Designing a minibinder against a Paenibacillus helix-turn-helix regulator

How can a small protein grip a surface made largely of loop, where greasy side chains, charged groups and bare glycine backbone lie side by side? It has to shield the nonpolar parts from water without stranding the polar ones. That is the problem posed by this site on a helix-turn-helix transcriptional regulator from Paenibacillus.

The target sequence, possibly one domain of the protein: MNQHSGEIITVPEMARRMKIRKQAAYDMVEEPGFPIYNIGGSRGKRVLWPEPLEWLKENKPGAI

The starting minibinder, 88 residues long: SLEKEVKQSANEVLKPDPGEKVKDSRSYVDPERFKEFARTMSKREVLIYYYALVENLEKKRKEMSPSDVELTKRNIKIFKEVLKEKNQ

Modelled complex:
């Protein structure tokens, strides 16, 4: 039994949770290796919260 | 009805934010990781996204790039597979 506590959110919502500007969040999800999901089309970008925080710890030590 | 509520939600989940800039070609998580992502959703959430994608392909194809169309078709297939798993 898998206890998945992840939450599917948009990039603007990720920005709000990380307390960063919306443009910074869009720049972040374009980084190589960032775990970005696309449900469909150019407007389907989603993240699985809190994977972005885990990604930052692995790839950007000391960031926010 | 439930079906109407799901279809109404489907019309809203993929709407763009005001002022959002979107770039087309980039590397997203691979299909197997995407399928695991879809497995974390409830059956209701999968249905909502499934209907949204089907509607996009049927009604908004002129606004979609070829890569968007192929991604949409791939994800429709993935969501159908996940729905079959959840219907067991």
């Amino acid at each position: 039994m898998n206890q998945h506590s992840g939450e599917i959110i948009t990039v603007p919502e990720m920005a709000r949770r990380m307390k960063i500007r919306k443009q910074a969040a869009y720049d972040m999800v374009e980084e190589p290796g960032f775990p970005i999901y696309n449900i469909g089309g150019s407007r389907g970008k989603r993240v699985l919260w809190p994977e972005p925080l885990e990604w930052l710890k692995e790839n950007k030590p000391g960031a926010i | 009805s439930l079906e109407k509520e799901v279809k109404q939600s489907a019309n809203e989940v993929l709407k763009p934010d005001p002022g959002e800039k979107v770039k087309d070609s980039r590397s997203y998580v691979d299909p197997e990781r995407f399928k695991e992502f879809a497995r974390t959703m409830s059956k209701r959430e999968v249905l909502i996204y499934y209907y949204a994608l089907v509607e996009n392909l049927e009604k908004k194809r002129k606004e979609m790039s070829p890569s968007d169309v192929e991604l949409t078709k791939r994800n429709i297939k993935i969501f159908k597979e996940v729905l079959k798993e959840k219907n067991q």

All structures and binding effects described here are computed, and none has been tested by experiment. Each design makes one substitution in the parent sequence, meaning the best sequence so far, and is judged against it.

What does F37V, in the binder's second helix, do? Computed binding goes down sharply. The binder's F37 rests against target I8, Y37 and L48, and with valine there is no reliable bound structure. Valine is probably too short to cover this patch.

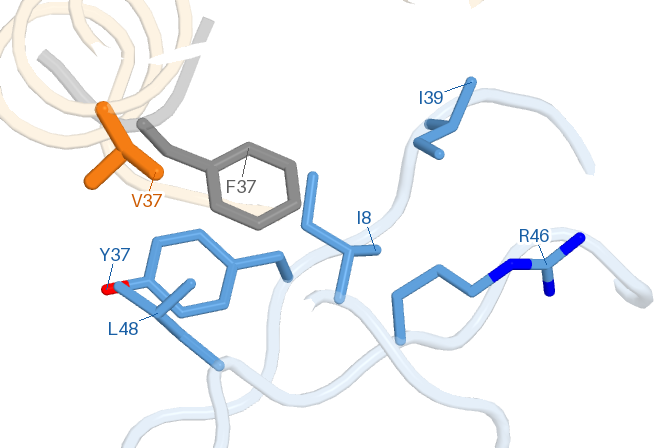
F37V, laid onto the parent's pose, with the old side chain gray, the new one orange, and target I8, Y37, I39, R46 and L48 blue. Only one of the repeated predictions is pictured each time, with dashes for its possible hydrogen bonds; the text goes by what most predictions agree on, which may be fewer bonds.

How does the loop substitution P16I fare? Computed binding goes up, and this design becomes the parent sequence. Proline lies against target R43, whereas isoleucine meets target G41, where the absence of a side chain may leave room for a bulky nonpolar group. Binder D17 gains a salt bridge to target R43, binder E20 a hydrogen bond to target S42, and binder F37 a contact with target I39. Other contacts disappear, including hydrogen bonds to target R46 and N38, so the benefit may reflect a wider resettling.

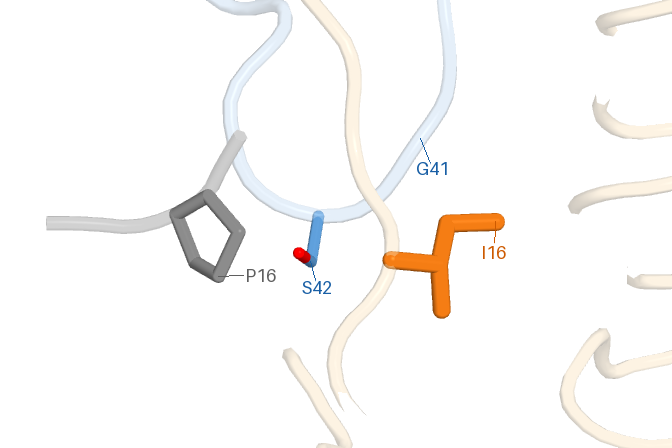
P16I beside target G41 and S42, with the old binder laid onto the new pose.

What if a binder loop gains an aromatic ring through V29F? This sends computed binding down. Valine touches target P35 and Y37 and pairs its backbone with target I36. Phenylalanine trades these for contact with target N38, suggesting that the ring displaces the loop.

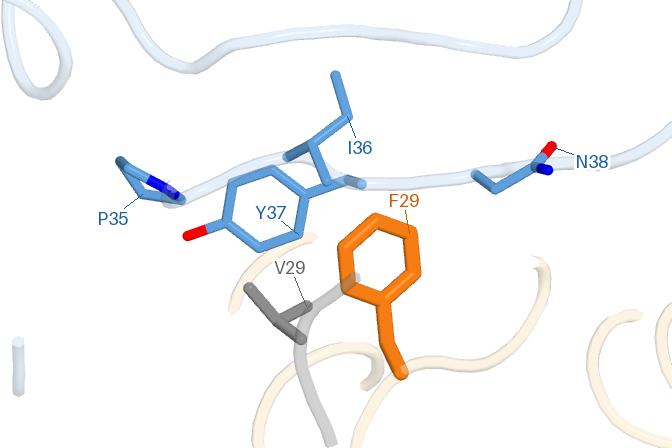
V29F with target P35, I36, Y37 and N38.

What follows when D17Q removes a negative charge from a binder loop? Computed binding goes up, and Q17 joins I16 in the parent sequence. Aspartate forms a salt bridge with target R43, while glutamine has no lasting partner. Binder E20 also loses its bridge to that arginine, but binder L14 gains a backbone hydrogen bond with target S42. The new backbone pairing may outweigh the lost charge pairs, which often contribute little when exposed to water.

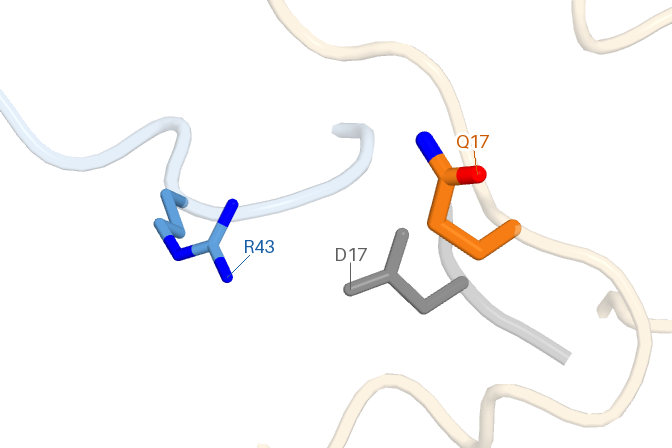
D17Q with target R43.

How does the second helix respond to F37W? Computed binding goes far down. The parent's phenylalanine sits among target I8, Y37, I39 and R46, and the tryptophan design cannot be placed with confidence. Since both a smaller and a larger side chain fare badly, this space appears closely matched to phenylalanine.

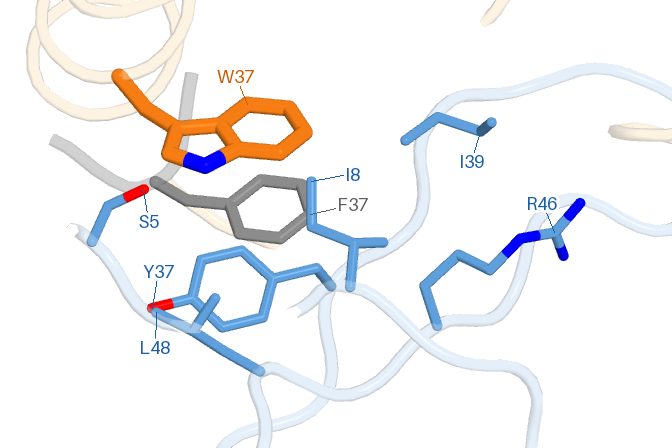
F37W among target S5, I8, Y37, I39, R46 and L48.

What about a small polar residue in the loop, I16S? The substitution drives computed binding steeply down. Isoleucine covers target G41, while the serine design has no dependable bound arrangement. Serine presumably offers too little nonpolar surface to replace it.

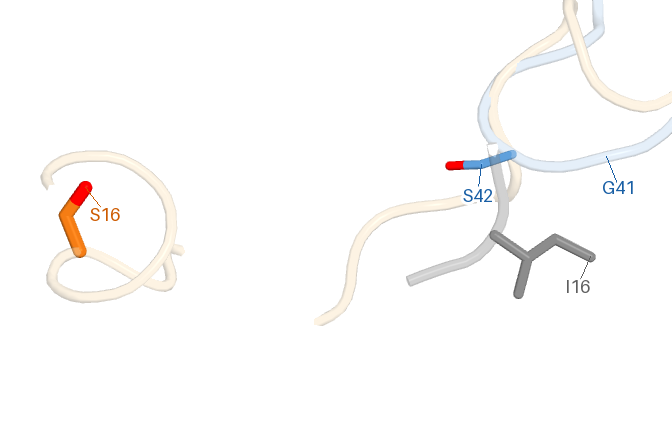
I16S, laid onto the parent's pose, near target G41 and S42.

What comes of R33Y in the second helix? Computed binding goes down by a wide margin. Arginine hydrogen-bonds to target Y37 and forms a salt bridge with target E51. Tyrosine still bonds to target Y37 and leans against it, but cannot supply the charge. The missing bridge is a likely cause, perhaps compounded by binder Y28 losing its hold on target I36 and N38.

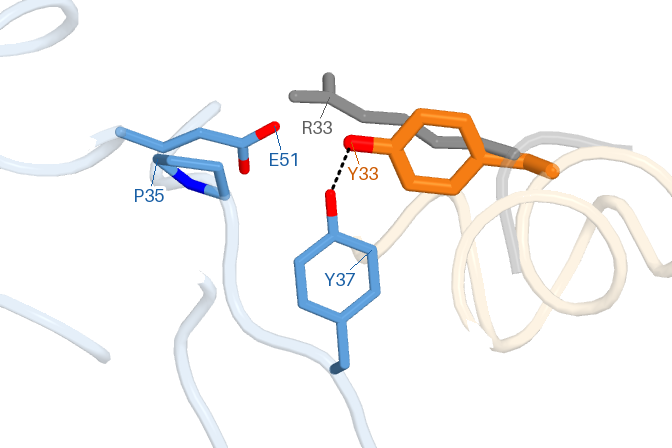
R33Y with target P35, Y37 and E51.

And a positive charge in a binder loop, V29R? Computed binding goes a long way down. Valine's contact with target Y37 disappears, and arginine finds no stable replacement. Together with V29F, this suggests that the position suits a compact nonpolar side chain.

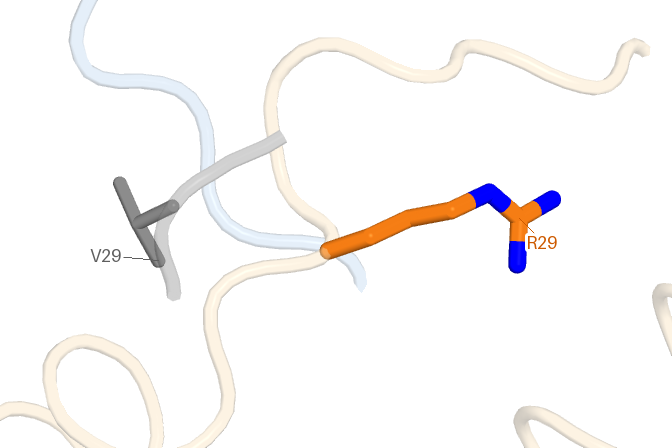
V29R, with the old binder laid onto the new pose and no target residue near enough to draw.

What does an added hydroxyl, F79Y, do in the fourth helix? It takes computed binding sharply down. Phenylalanine presses against target I39, and the tyrosine design yields no trustworthy complex. The hydroxyl may crowd that contact or be buried without a hydrogen-bond partner.

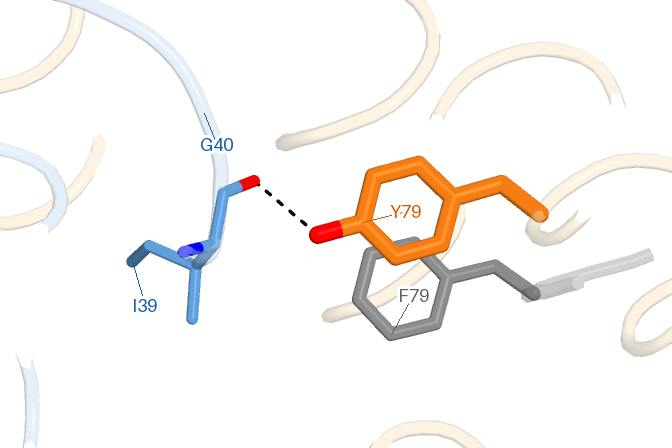
F79Y beside target I39 and G40.

What happens when D24E lengthens an acidic loop residue? Computed binding goes down. Aspartate, although close to the like charge of target E30, makes a salt bridge with target K45 and a backbone hydrogen bond to target N38. Glutamate holds neither steadily. As the charge is unchanged, reach and geometry seem to be what matter.

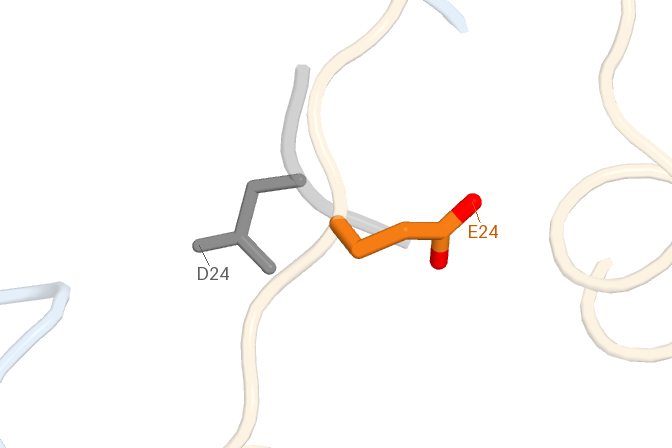
D24E, with the old binder laid onto the new pose and no target residue within drawing range.

How does a design with the loop substitution L14N compare? Its computed binding is far down. Leucine lies against target I39 while its backbone pairs with target S42, but with asparagine no convincing pose emerges. Though similar in size, a polar amide is probably a poor partner for the target's isoleucine.

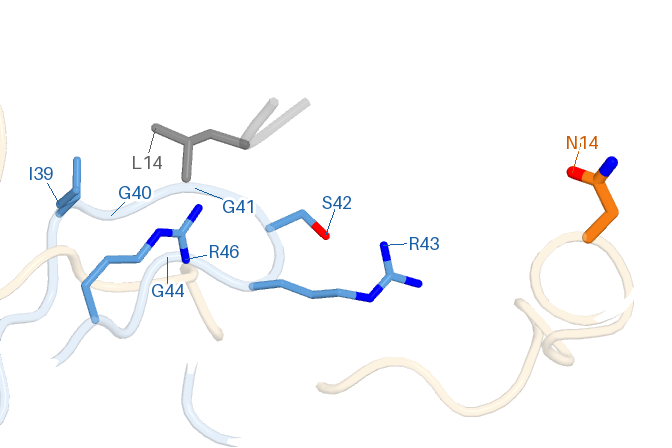
L14N, laid onto the parent's pose, with target I39 through G44 and R46.

What if I16P returns the starting proline to the loop, now beside binder Q17? Computed binding goes down heavily. Contact with target G41 gives way to a glancing touch on target S42. Binder L14 loses both its contacts and binder E20 its hydrogen bond, so isoleucine appears to help seat this whole stretch.

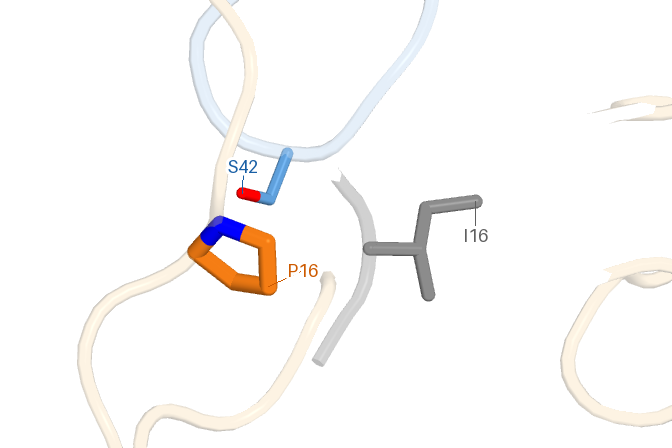
I16P near target S42, with the old binder laid onto the new pose.

What is the effect of F34W in the second helix? Computed binding goes steeply down. Phenylalanine nestles against target Y37 and I39, whereas the tryptophan design has no reliable placement. The larger ring system probably does not fit between them.

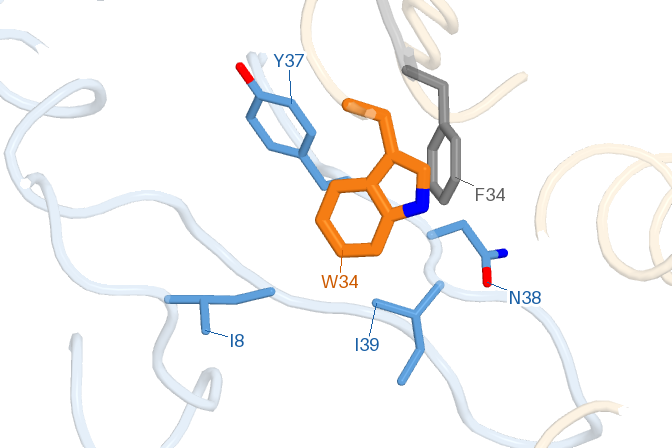
F34W with target I8, Y37, N38 and I39.

What does a charge reversal, R33E, do in the same helix? It brings computed binding down. Arginine's bonds to target Y37 and E51 are gone, and glutamate only grazes the tyrosine. Both substitutions here point to a role for the positive charge, though the contacts do not settle why R33E costs less than R33Y.

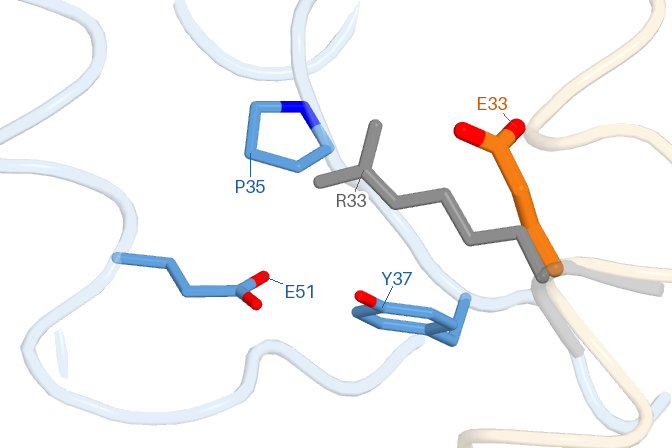
R33E with target P35, Y37 and E51.

How does the binder's loop take L14P? Computed binding goes far down. Leucine's contacts with target I39 and S42 vanish, as do those of binder I16 and E20 with the same target loop. Proline restricts the backbone and has no amide hydrogen to donate. Taken with L14N, the result suggests that leucine's nonpolar side chain and backbone pairing work together.

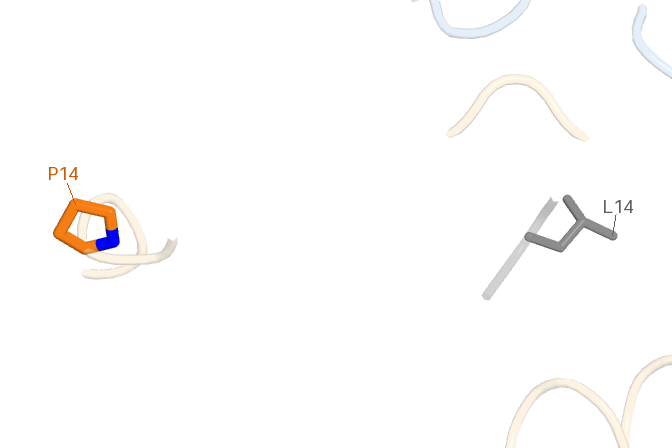
L14P, with the old binder laid onto the new pose and no target residue close enough to show.

What happens when Y49F removes a hydroxyl in the third helix? Computed binding stays about level, and the parent sequence is kept. Both rings touch target I39, but only tyrosine hydrogen-bonds to target R46. That bond apparently adds little.

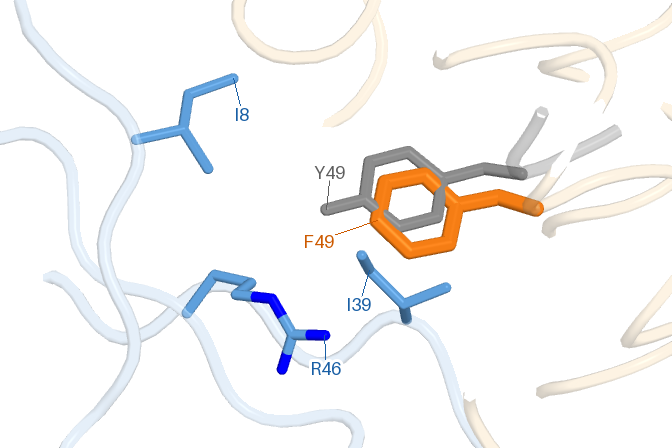
Y49F with target I8, I39 and R46.

The best design overall carries P16I and D17Q, and its computed binding is far above that of the start, with a confidently predicted interface.

Its sequence: SLEKEVKQSANEVLKIQPGEKVKDSRSYVDPERFKEFARTMSKREVLIYYYALVENLEKKRKEMSPSDVELTKRNIKIFKEVLKEKNQ

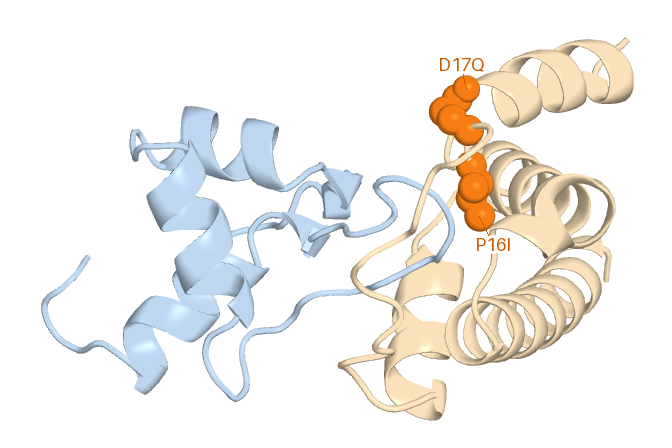
The final complex, with the target pale blue, the binder pale orange, and the side chains changed by P16I and D17Q as orange spheres.

What, then, does this target want from a binder? The predictions favor closely fitted nonpolar cover over target I39, Y37 and I8. On the binder, that means phenylalanine at 34, 37 and 79, leucine at 14 and a compact valine at 29, while either tyrosine or phenylalanine serves at 49. Along the target's glycine-rich loop, they favor binder I16 against target G41 and neutral glutamine over aspartate at binder position 17, with the backbone of binder L14 paired to target S42. Among charged contacts, they favor binder R33 with target E51 and the short binder D24 with target K45.

The predictions argue against tryptophan at binder positions 34 and 37, valine at 37, a hydroxyl on the ring at 79, and large side chains at 29. They also disfavor small polar residues or proline at 14 and 16, a longer acid at 24, and giving up the positive charge at 33.